Design review of an antibody Fv against ribosomal protein L38

The target was 60S ribosomal protein L38 from Mesangiospermae.

Target sequence: MPKQIHEIKDFLLTARRKDARSVRIKRTKDAVKFKVRCSKYLYTLCVFDADKANKLKQSLPPGPCLHFIHLFHY

Starting Fv, numbered sequentially along each chain: VH: QVQLVQSGAEVKKPGSSVKVSCKSSGGEFYFYVISWVRQAPGQGLDWMGGILPVRGVTAYAQKFQGRVTISADIFSNTAYMELNSLTSEDTAVYFCARPLSPKHRPALAVWGQGTTVTVSS VL: QSALTQPPAVSGTPGQRVTISCSGSDSDIGSSGVNWYQQFPGTAPKLLIYSNNKRPSVVPDRFSGSKSGTSASLAISGLQSEDEAEYYCAAVDRSRDELVFGGGTQLTVL

Predicted starting complex, target first:
Amino acid sequence: MPKQIHEIKDFLLTARRKDARSVRIKRTKDAVKFKVRCSKYLYTLCVFDADKANKLKQSLPPGPCLHFIHLFHY
Amino acid sequence: QVQLVQSGAEVKKPGSSVKVSCKSSGGEFYFYVISWVRQAPGQGLDWMGGILPVRGVTAYAQKFQGRVTISADIFSNTAYMELNSLTSEDTAVYFCARPLSPKHRPALAVWGQGTTVTVSS
Amino acid sequence: QSALTQPPAVSGTPGQRVTISCSGSDSDIGSSGVNWYQQFPGTAPKLLIYSNNKRPSVVPDRFSGSKSGTSASLAISGLQSEDEAEYYCAAVDRSRDELVFGGGTQLTVL
């Protein structure tokens, strides 16, 4: 079941949960959506600031898998 | 304008531990890998480890594995490095640093002022 | 023992071009971009070069970098007395997920 998250810091806490499995990024006309899959819910953050969206994207692993743990991979 | 401000100098006895803080101002630090680099007197630069605060992912240089713990608090924009079981060989200046951009993670563009840790009996 | 090998010292006179070498392996310089740092005594290092040959906007263009295979070089043209400092190369060792530095090179301006 989808749930919306409103703040980047709350999204980061969700993405750090032990049951968080993957993140997907979807661009829309007006925003970039970051979706973290957990056991029960798909949590969605909408980011309207393009600069913040790019910085968040660059800080995530290069694939959907949150188990990727290398510090210096692009 | 981003700055990294570190905690003050410390004098420690052998066998104890030290925890150095690194506070970021002027922007969101949690997008950036925060590295810890030390330099003993008259010696070169020695990477200890780093953290990506957005995920809490850490890596440590093998020579410090088991003695160093790096952490971050995304709400206070502060990273921490704790080094245990100190010896006189740990006497050094300890720097935190972050990259130019979130994608140029090893390119350490912004440095803290350094924290001198002196270990003596 | 440094993972990357640099000469311990180089010297030059004002106006000359000097180079500083940095030698590594397939797992570090061979696999990742090379960064260069300048450090004056009592101060934090300053990033001069990243991604082999790119300069931050505040760094003069007389500093340049290059890489070939597992070796890298920093060149300083138009040498000035204020260039007297310690210089470090750095790269990621991808086999360990570690950032590694060279041992440093003291540049003396005669």
């Amino acid at each position: 079941m989808p749930k919306q998250i409103h703040e980047i810091k709350d999204f980061l806490l969700t993405a750090r949960r032990k049951d968080a499995r993957s993140v997907r990024i979807k661009r829309t006309k007006d925003a970039v959506k970051f979706k973290v899959r957990c056991s029960k819910y798909l949590y969605t953050l909408c980011v309207f600031d393009a600069d913040k969206a790019n910085k968040l994207k660059q800080s995530l692993p290069p694939g959907p898998c949150l188990h990727f743990i290398h510090l210096f991979h692009y | 304008q981003v700055q990294l401000v570190q905690s003050g100098a410390e004098v420690k006895k052998p066998g104890s531990s030290v925890k150095v803080s690194c506070k970021s101002s002027g922007g969101e630090f949690y997008f950036y890998v925060i590295s810890w680099v030390r330099q003993a007197p008259g010696q070169g630069l020695d990477w200890m480890g780093g953290i990506l605060p957005v995920r809490g992912v850490t890596a440590y240089a093998q020579k410090f594995q088991g003695r160093v713990t790096i952490s971050a608090d995304i709400f206070s924009n502060t990273a921490y490095m704790e080094l245990n079981s100190l010896t006189s060989e740990d006497t050094a200046v300890y720097f935190c640093a972050r990259p130019l951009s979130p994608k140029h993670r090893p390119a350490l563009a912004v440095w803290g002022q350094g924290t001198t840790v002196t270990v003596s009996s | 023992q440094s993972a990357l090998t640099q000469p311990p010292a180089v010297s030059g006179t004002p106006g000359q071009r000097v180079t500083i070498s940095c030698s590594g392996s397939d797992s570090d310089i061979g696999s990742s971009g090379v960064n260069w740092y300048q450090q004056f005594p009592g101060t934090a290092p300053k990033l001069l070069i990243y991604s082999n040959n790119k300069r931050p906007s505040v760094v003069p263009d007389r500093f340049s970098g290059s890489k070939s295979g597992t070796s890298a070089s920093l060149a300083i043209s138009g040498l000035q007395s204020e260039d007297e400092a310690e210089y470090y190369c750095a790269a990621v060792d991808r086999s360990r997920d570690e950032l590694v530095f060279g041992g440093g090179t003291q540049l003396t301006v005669l």

All structures and effects described here came from computational prediction, and none was measured.

The first variant changed heavy-chain leucine 52 to glycine and valine 57 to lysine, both in CDR-H2. Leu52 had grazed target Ser59 and Leu71, and Val57 had rested against target Ile69. The calculation strongly favored the pair, which became the baseline. Lys57 kept the Ile69 contact, while heavy-chain Trp47 reached target Leu71, Pro53 met target Ser59, and the Val54 backbone hydrogen-bonded to target Arg16. Removing the leucine may have let the loop settle closer, though neither mutation was tested alone.

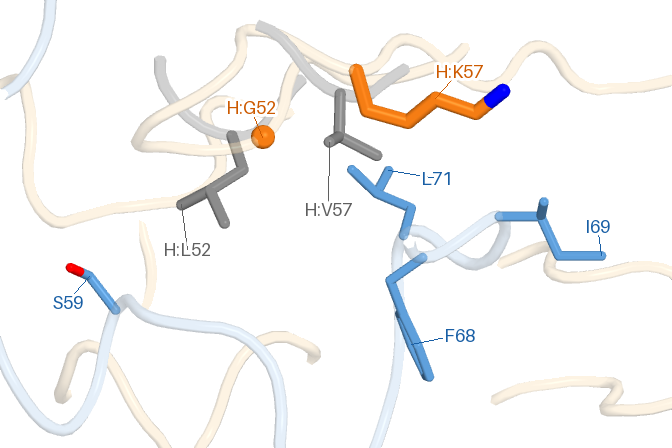
Heavy-chain leucine 52 to glycine and valine 57 to lysine near target Ser59, Phe68, Ile69 and Leu71, with old side chains gray, new ones orange and target residues blue. These views use one predicted model apiece and draw its polar contacts as dashes; the text goes by what most predictions agree on, which may be fewer bonds.

Heavy-chain glutamate 28 to lysine was paired with proline 53 to leucine. In the baseline, Glu28 in CDR-H1 had no steady partner and Pro53 lay against target Ser59. This variant came out behind in the prediction. Lys28 sat near target Lys9, and Leu53 only brushed target Arg16. Repulsion between the lysines or loss of the proline's fit could have been responsible.

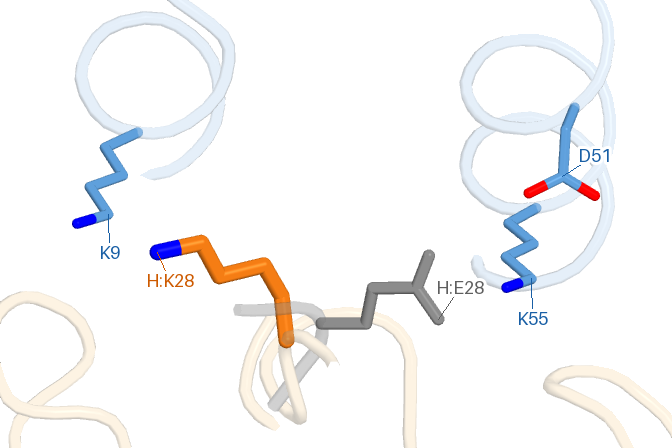
Heavy-chain glutamate 28 to lysine, with target Lys9, Asp51 and Lys55.

Next came heavy-chain tyrosine 30 to alanine and phenylalanine 31 to serine. Tyr30 had covered target Ile8, Lys9 and Leu12, and Phe31 had touched target Ile8, Lys55, Leu56 and Ser59. The calculation heavily disfavored the variant and could not place it reliably on the target. Stripping both rings probably removed too much of the nonpolar surface that CDR-H1 laid against the target's helices.

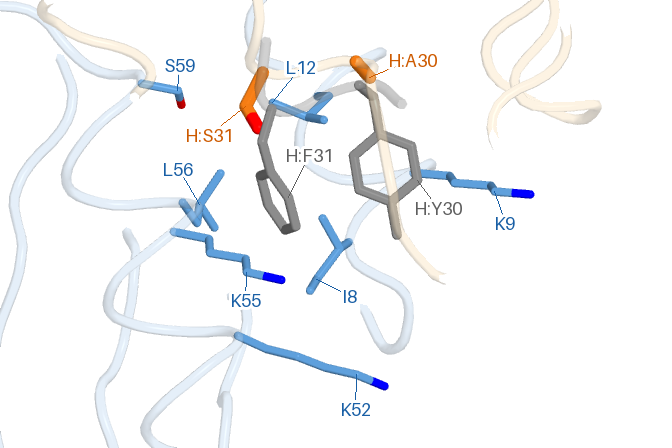
Heavy-chain tyrosine 30 to alanine and phenylalanine 31 to serine, with target Ile8, Lys9, Leu12, Lys55, Leu56 and Ser59.

Another variant combined heavy-chain arginine 55 to isoleucine with light-chain leucine 99 to tyrosine. Arg55 had hydrogen-bonded to the backbone of target Ala15 and touched target Leu66, while Leu99 in CDR-L3 adjoined target Phe72. The prediction put it behind the baseline. Ile55 lay against target Arg16 instead, and Tyr99 stayed on Phe72. Isoleucine's side chain cannot donate hydrogen bonds, which was a plausible cost.

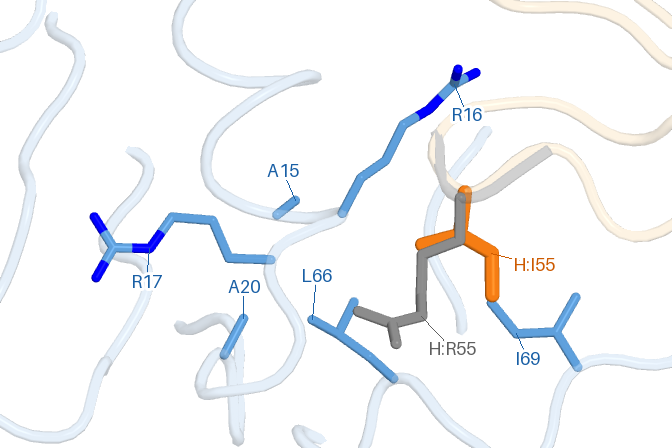
Heavy-chain arginine 55 to isoleucine, with target Ala15, Arg16 and Leu66.

Heavy-chain phenylalanine 31 to tyrosine was tried with light-chain arginine 94 to glycine. Phe31 had bridged target Ile8 and the helix carrying target Lys55, and Arg94 had leaned on target Tyr74. The variant came out about level, so the baseline stayed. Tyr31 retained target Lys55 and Leu56 but not Ile8 or Ser59, and Gly94 made no steady contact. A similar ring apparently sufficed at 31, and the arginine seemed dispensable.

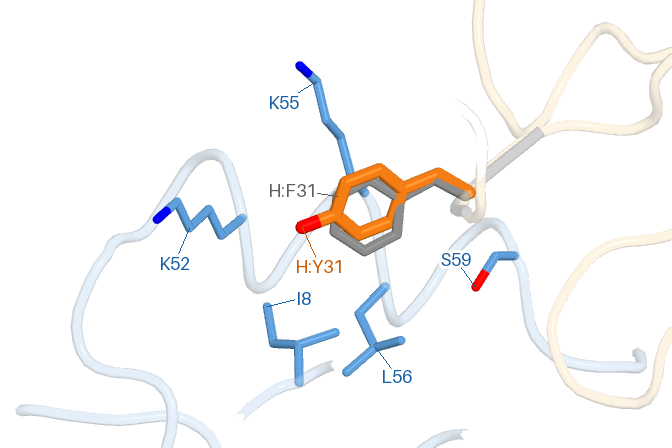
Heavy-chain phenylalanine 31 to tyrosine, with target Ile8, Lys55, Leu56 and Ser59.

Heavy-chain glutamate 28 to tyrosine and glycine 50 to isoleucine replaced a residue with no steady contact and one that just reached target Leu71. The calculation disfavored them. Tyr28 met target Lys52 and Ile50 touched target Leu71 and Phe72, but heavy-chain Val33, Trp47 and Ala59 all lost Leu71. The isoleucine probably took up room that the target's leucine had occupied.

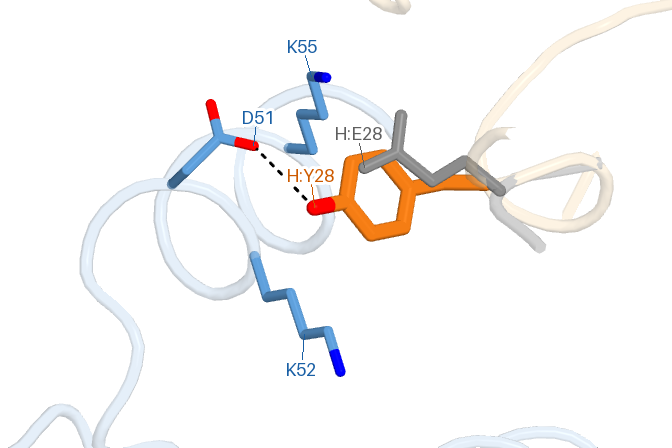
Heavy-chain glutamate 28 to tyrosine, with target Asp51, Lys52 and Lys55.

Heavy-chain proline 53 to valine was then joined by light-chain aspartate 97 to histidine. Pro53 had touched target Ser59, and Asp97 had nestled against target His70 and Leu71, hydrogen-bonding to the backbone of Leu71 and Phe72. This pair fell behind in the prediction. The Val53 backbone bonded to target Arg16, and His97 bonded to target His70 and Tyr74. These bonds may have been a poor exchange for the aspartate's hold on the backbone.

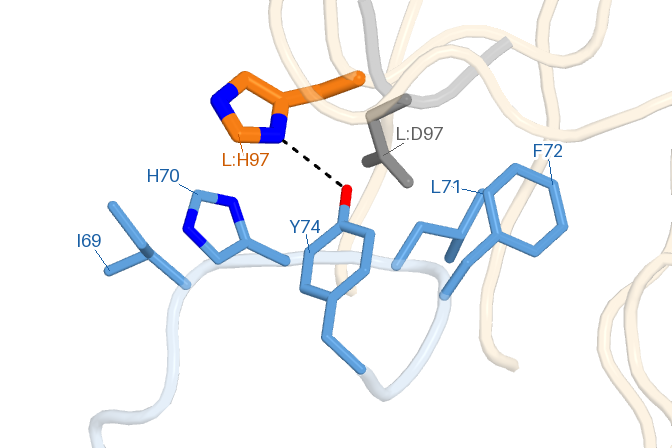
Light-chain aspartate 97 to histidine, with target His70, Leu71, Phe72 and Tyr74.

The following variant changed heavy-chain tyrosine 30 to glutamate and glycine 56 to isoleucine. Tyr30 had lain across target Ile8, Lys9 and Leu12, while Gly56 had skimmed target Arg16. It came out ahead in the prediction, and both mutations entered the baseline. Glu30 kept Lys9 and Leu12, Ile56 reached target Ile69 and Leu71, and heavy-chain Arg55 gained target Pro61 and a bond to the target Ala20 backbone. The added hydrophobic contact could explain the gain, as could an acid beside Lys9, although no salt bridge appeared there.

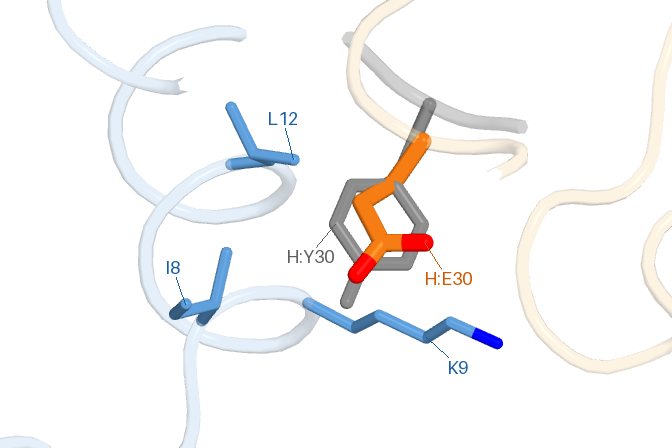
Heavy-chain tyrosine 30 to glutamate, with target Ile8, Lys9 and Leu12.

Heavy-chain phenylalanine 29 to isoleucine accompanied light-chain leucine 99 to asparagine. Phe29 had no steady target contact, whereas Leu99 touched target Phe72. The combination was disfavored by the calculation. Ile29 stayed off the target and Asn99 remained beside Phe72, while heavy-chain Glu28 lost a salt bridge it had by then formed with target Lys55. A polar amide may have suited the phenyl ring less well than leucine did.

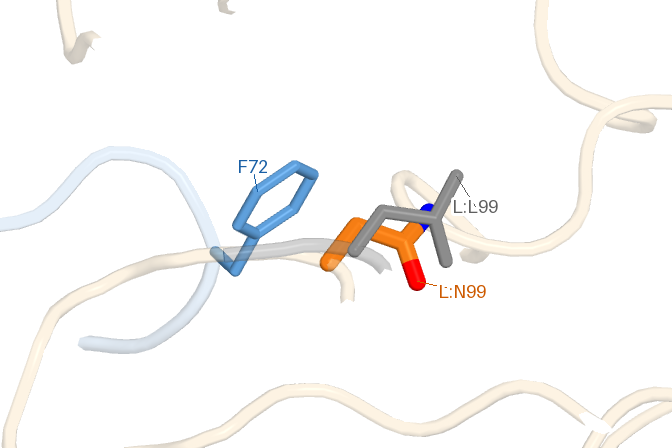
Light-chain leucine 99 to asparagine, with target Phe72.

Heavy-chain arginine 105 to glutamine, in CDR-H3, was combined with light-chain aspartate 97 to asparagine. Arg105 had flanked target Phe72, and Asp97 had touched target His70 and bonded to the target Leu71 backbone. The variant came out far behind in the prediction. Gln105 still met Phe72, but Asn97 only grazed the target's His70 to Phe72 stretch. Because asparagine is nearly aspartate's shape, the carboxylate itself may have mattered, though the arginine's charge was removed too.

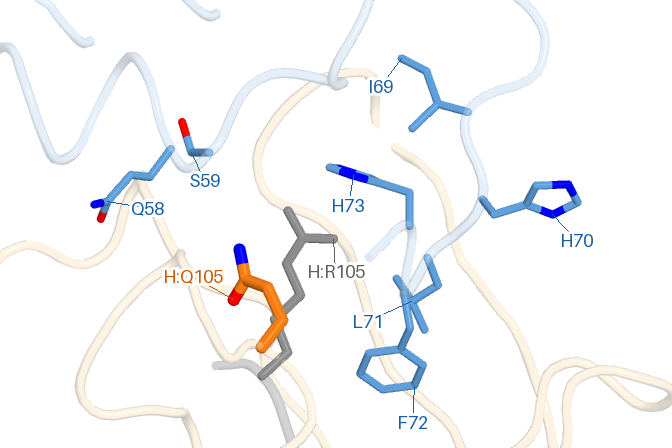
Heavy-chain arginine 105 to glutamine, with target Gln58, Ser59, Leu71 and Phe72.

Heavy-chain phenylalanine 29 to isoleucine returned, this time with heavy-chain proline 99 to serine in CDR-H3. Neither original residue had a steady target contact. The calculation favored this variant, and it became the baseline. The new residues also stayed off the target, but heavy-chain Tyr32 gained a hydrogen bond to target Lys55 and Lys57 settled against target Ile69. The contacts gave no direct explanation, and a change in loop shape was one possibility.

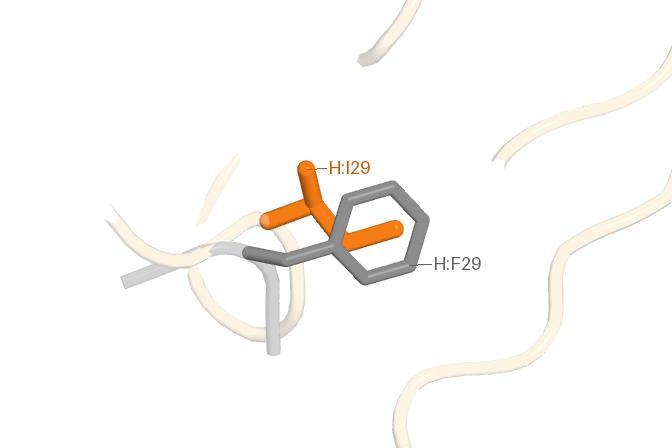
Heavy-chain phenylalanine 29 to isoleucine, with no target residue close enough to draw.

Heavy-chain phenylalanine 31 to histidine and proline 102 to aspartate both faced the same target helix. Phe31 had touched target Lys55, Leu56 and Ser59 as well as Ile8, and Pro102 had touched target Lys55, Gln58 and Ser59. The pair was strongly disfavored by the calculation, which found no dependable binding arrangement. This surface probably needed nonpolar partners despite its lysine.

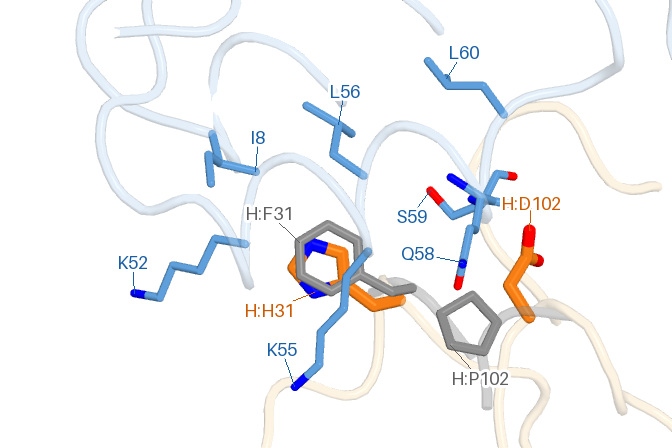
Heavy-chain phenylalanine 31 to histidine and proline 102 to aspartate, laid onto the baseline pose, with target Ile8, Lys55, Leu56, Gln58 and Ser59.

Heavy-chain proline 106 to leucine came with light-chain serine 31 to glycine. Pro106 had bordered target Phe72, and Ser31 in CDR-L1 had no steady partner. The prediction placed the variant behind. Leu106 kept Phe72 and Gly31 stayed off the target, but heavy-chain Arg105 lost Phe72 and Pro102 lost target Ser59. The proline may have held CDR-H3 in shape for its neighbors.

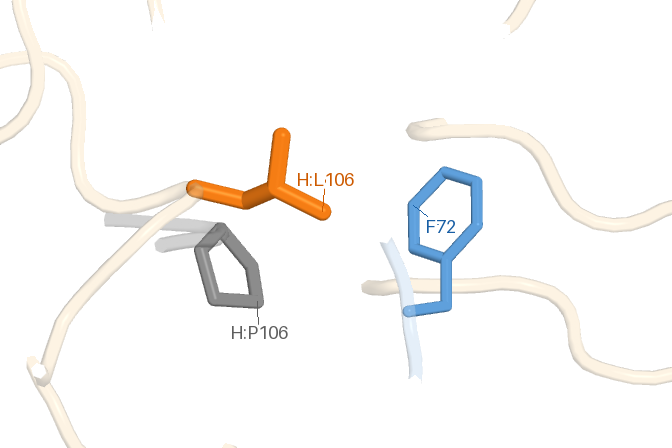
Heavy-chain proline 106 to leucine, with target Phe72.

Heavy-chain arginine 55 to serine was tested with light-chain aspartate 97 to threonine. Arg55 by now bonded to the backbone of target Ala15, Arg17, Ala20 and Leu66 and lay against target Pro61 and Phe68, while Asp97 held the backbone of target Leu71 and Phe72. This variant came out far behind in the prediction. Ser55 merely brushed target Arg16, and Thr97 had no steady contact. Neither small, neutral side chain seemed able to replace the charged group's backbone bonds.

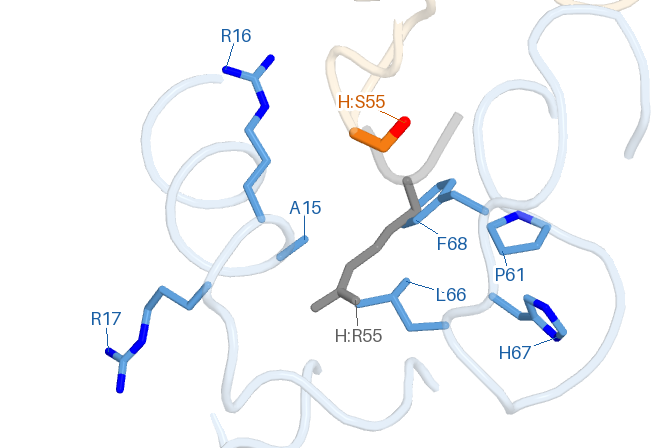
Heavy-chain arginine 55 to serine, with target Ala15, Arg16, Arg17, Pro61, Leu66 and Phe68.

Heavy-chain glutamate 30 to tyrosine and isoleucine 56 to glycine restored the starting residues at those positions. Glu30 had touched target Lys9 and Leu12, and Ile56 had touched target Ile69 and Leu71. The calculation disfavored the reversal. Tyr30 regained target Ile8, but Gly56 only skimmed target Arg16, and heavy-chain Glu28 and Tyr32 lost their bonds to target Lys55. This supported the Glu30 and Ile56 pair without separating their contributions.

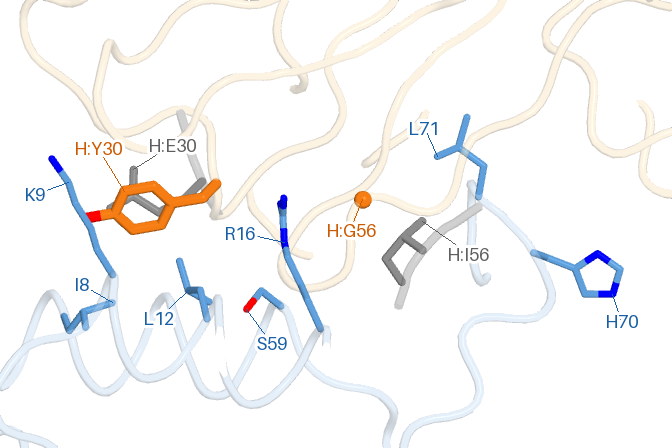
Heavy-chain glutamate 30 to tyrosine and isoleucine 56 to glycine, with target Ile8, Lys9, Leu12, Arg16 and Leu71.

Light-chain aspartate 97 to serine and leucine 99 to phenylalanine altered CDR-L3 alone. Asp97 had bonded to the backbone of target Leu71 and Phe72, and Leu99 had touched the Phe72 ring. They were heavily disfavored by the calculation. Phe99 preserved that contact, whereas Ser97 had no steady partner, again suggesting that the aspartate anchored this part of the target.

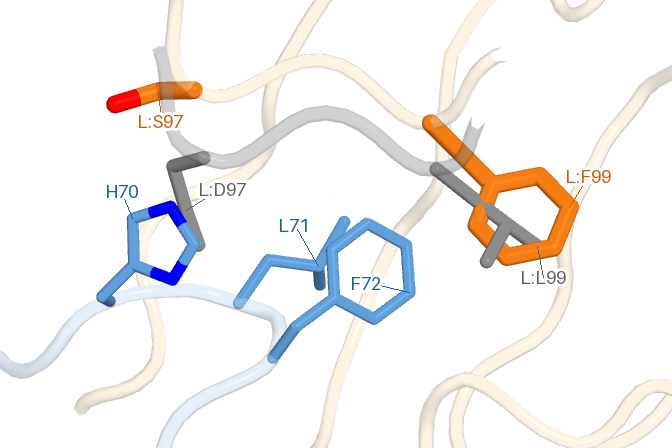
Light-chain aspartate 97 to serine and leucine 99 to phenylalanine, with target His70, Leu71 and Phe72.

Heavy-chain arginine 55 to threonine was paired with light-chain arginine 94 to glutamate. Arg55 had linked the target backbone around Ala15 and Leu66, and Arg94 had touched target Tyr74 and bonded to the target Phe72 backbone. The prediction left this variant far behind. Thr55 made only glancing contacts, and Glu94 lay against target His73. Since an earlier variant had shed Arg94 without evident cost, losing Arg55 was the likelier cause, though the new negative charge may have contributed.

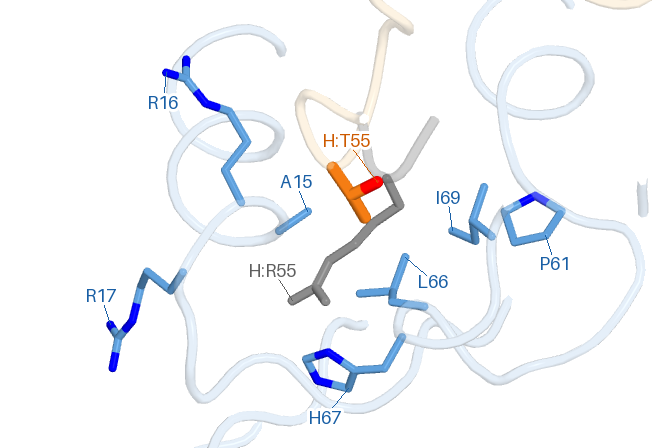
Heavy-chain arginine 55 to threonine, with target Ala15, Arg16, Arg17, Leu66 and Ile69.

The best design carried six heavy-chain mutations: phenylalanine 29 to isoleucine, tyrosine 30 to glutamate, leucine 52 to glycine, glycine 56 to isoleucine, valine 57 to lysine and proline 99 to serine. It came out far ahead of the starting Fv in the prediction, with a confidently modelled interface.

Final sequence: VH: QVQLVQSGAEVKKPGSSVKVSCKSSGGEIEFYVISWVRQAPGQGLDWMGGIGPVRIKTAYAQKFQGRVTISADIFSNTAYMELNSLTSEDTAVYFCARSLSPKHRPALAVWGQGTTVTVSS VL: QSALTQPPAVSGTPGQRVTISCSGSDSDIGSSGVNWYQQFPGTAPKLLIYSNNKRPSVVPDRFSGSKSGTSASLAISGLQSEDEAEYYCAAVDRSRDELVFGGGTQLTVL

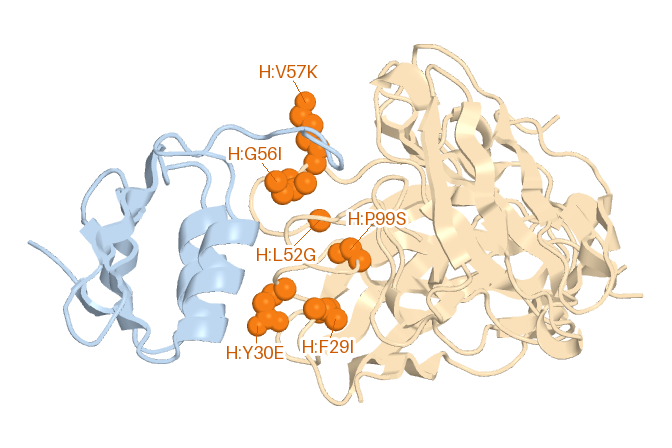
The final complex, with the target pale blue, the binder pale orange and side chains that differ from the start as orange spheres.

Although mutations always came in pairs, the predictions consistently favored charged side chains that could hydrogen-bond to the target's backbone. Heavy-chain Arg55 served the stretches around target Ala15 and Leu66, and light-chain Asp97 served target Leu71 and Phe72. Every variant replacing either came out behind.

Around these anchors, the predictions favored well-fitted nonpolar contact. Heavy-chain position 31 suited phenylalanine, or apparently tyrosine, against target Lys55 and Leu56, with heavy-chain Pro102 alongside. Heavy-chain Ile56 covered target Ile69 and Leu71, and glycines at heavy-chain 50 and 52 seemed to leave room for the target. Heavy-chain Trp47, Arg105 and Pro106 and light-chain Leu99 surrounded target Phe72. Glutamates at heavy-chain 28 and 30 suited the nearby target lysines.

The calculation disfavored variants with serine or histidine at heavy-chain 31, lysine or tyrosine at 28, bulk at 50, or replacements for the prolines at 53, 102 and 106. Above all, the predictions favored keeping the heavy-chain Arg55 and light-chain Asp97 bonds to the target's backbone, even where a substitute offered new contacts of its own.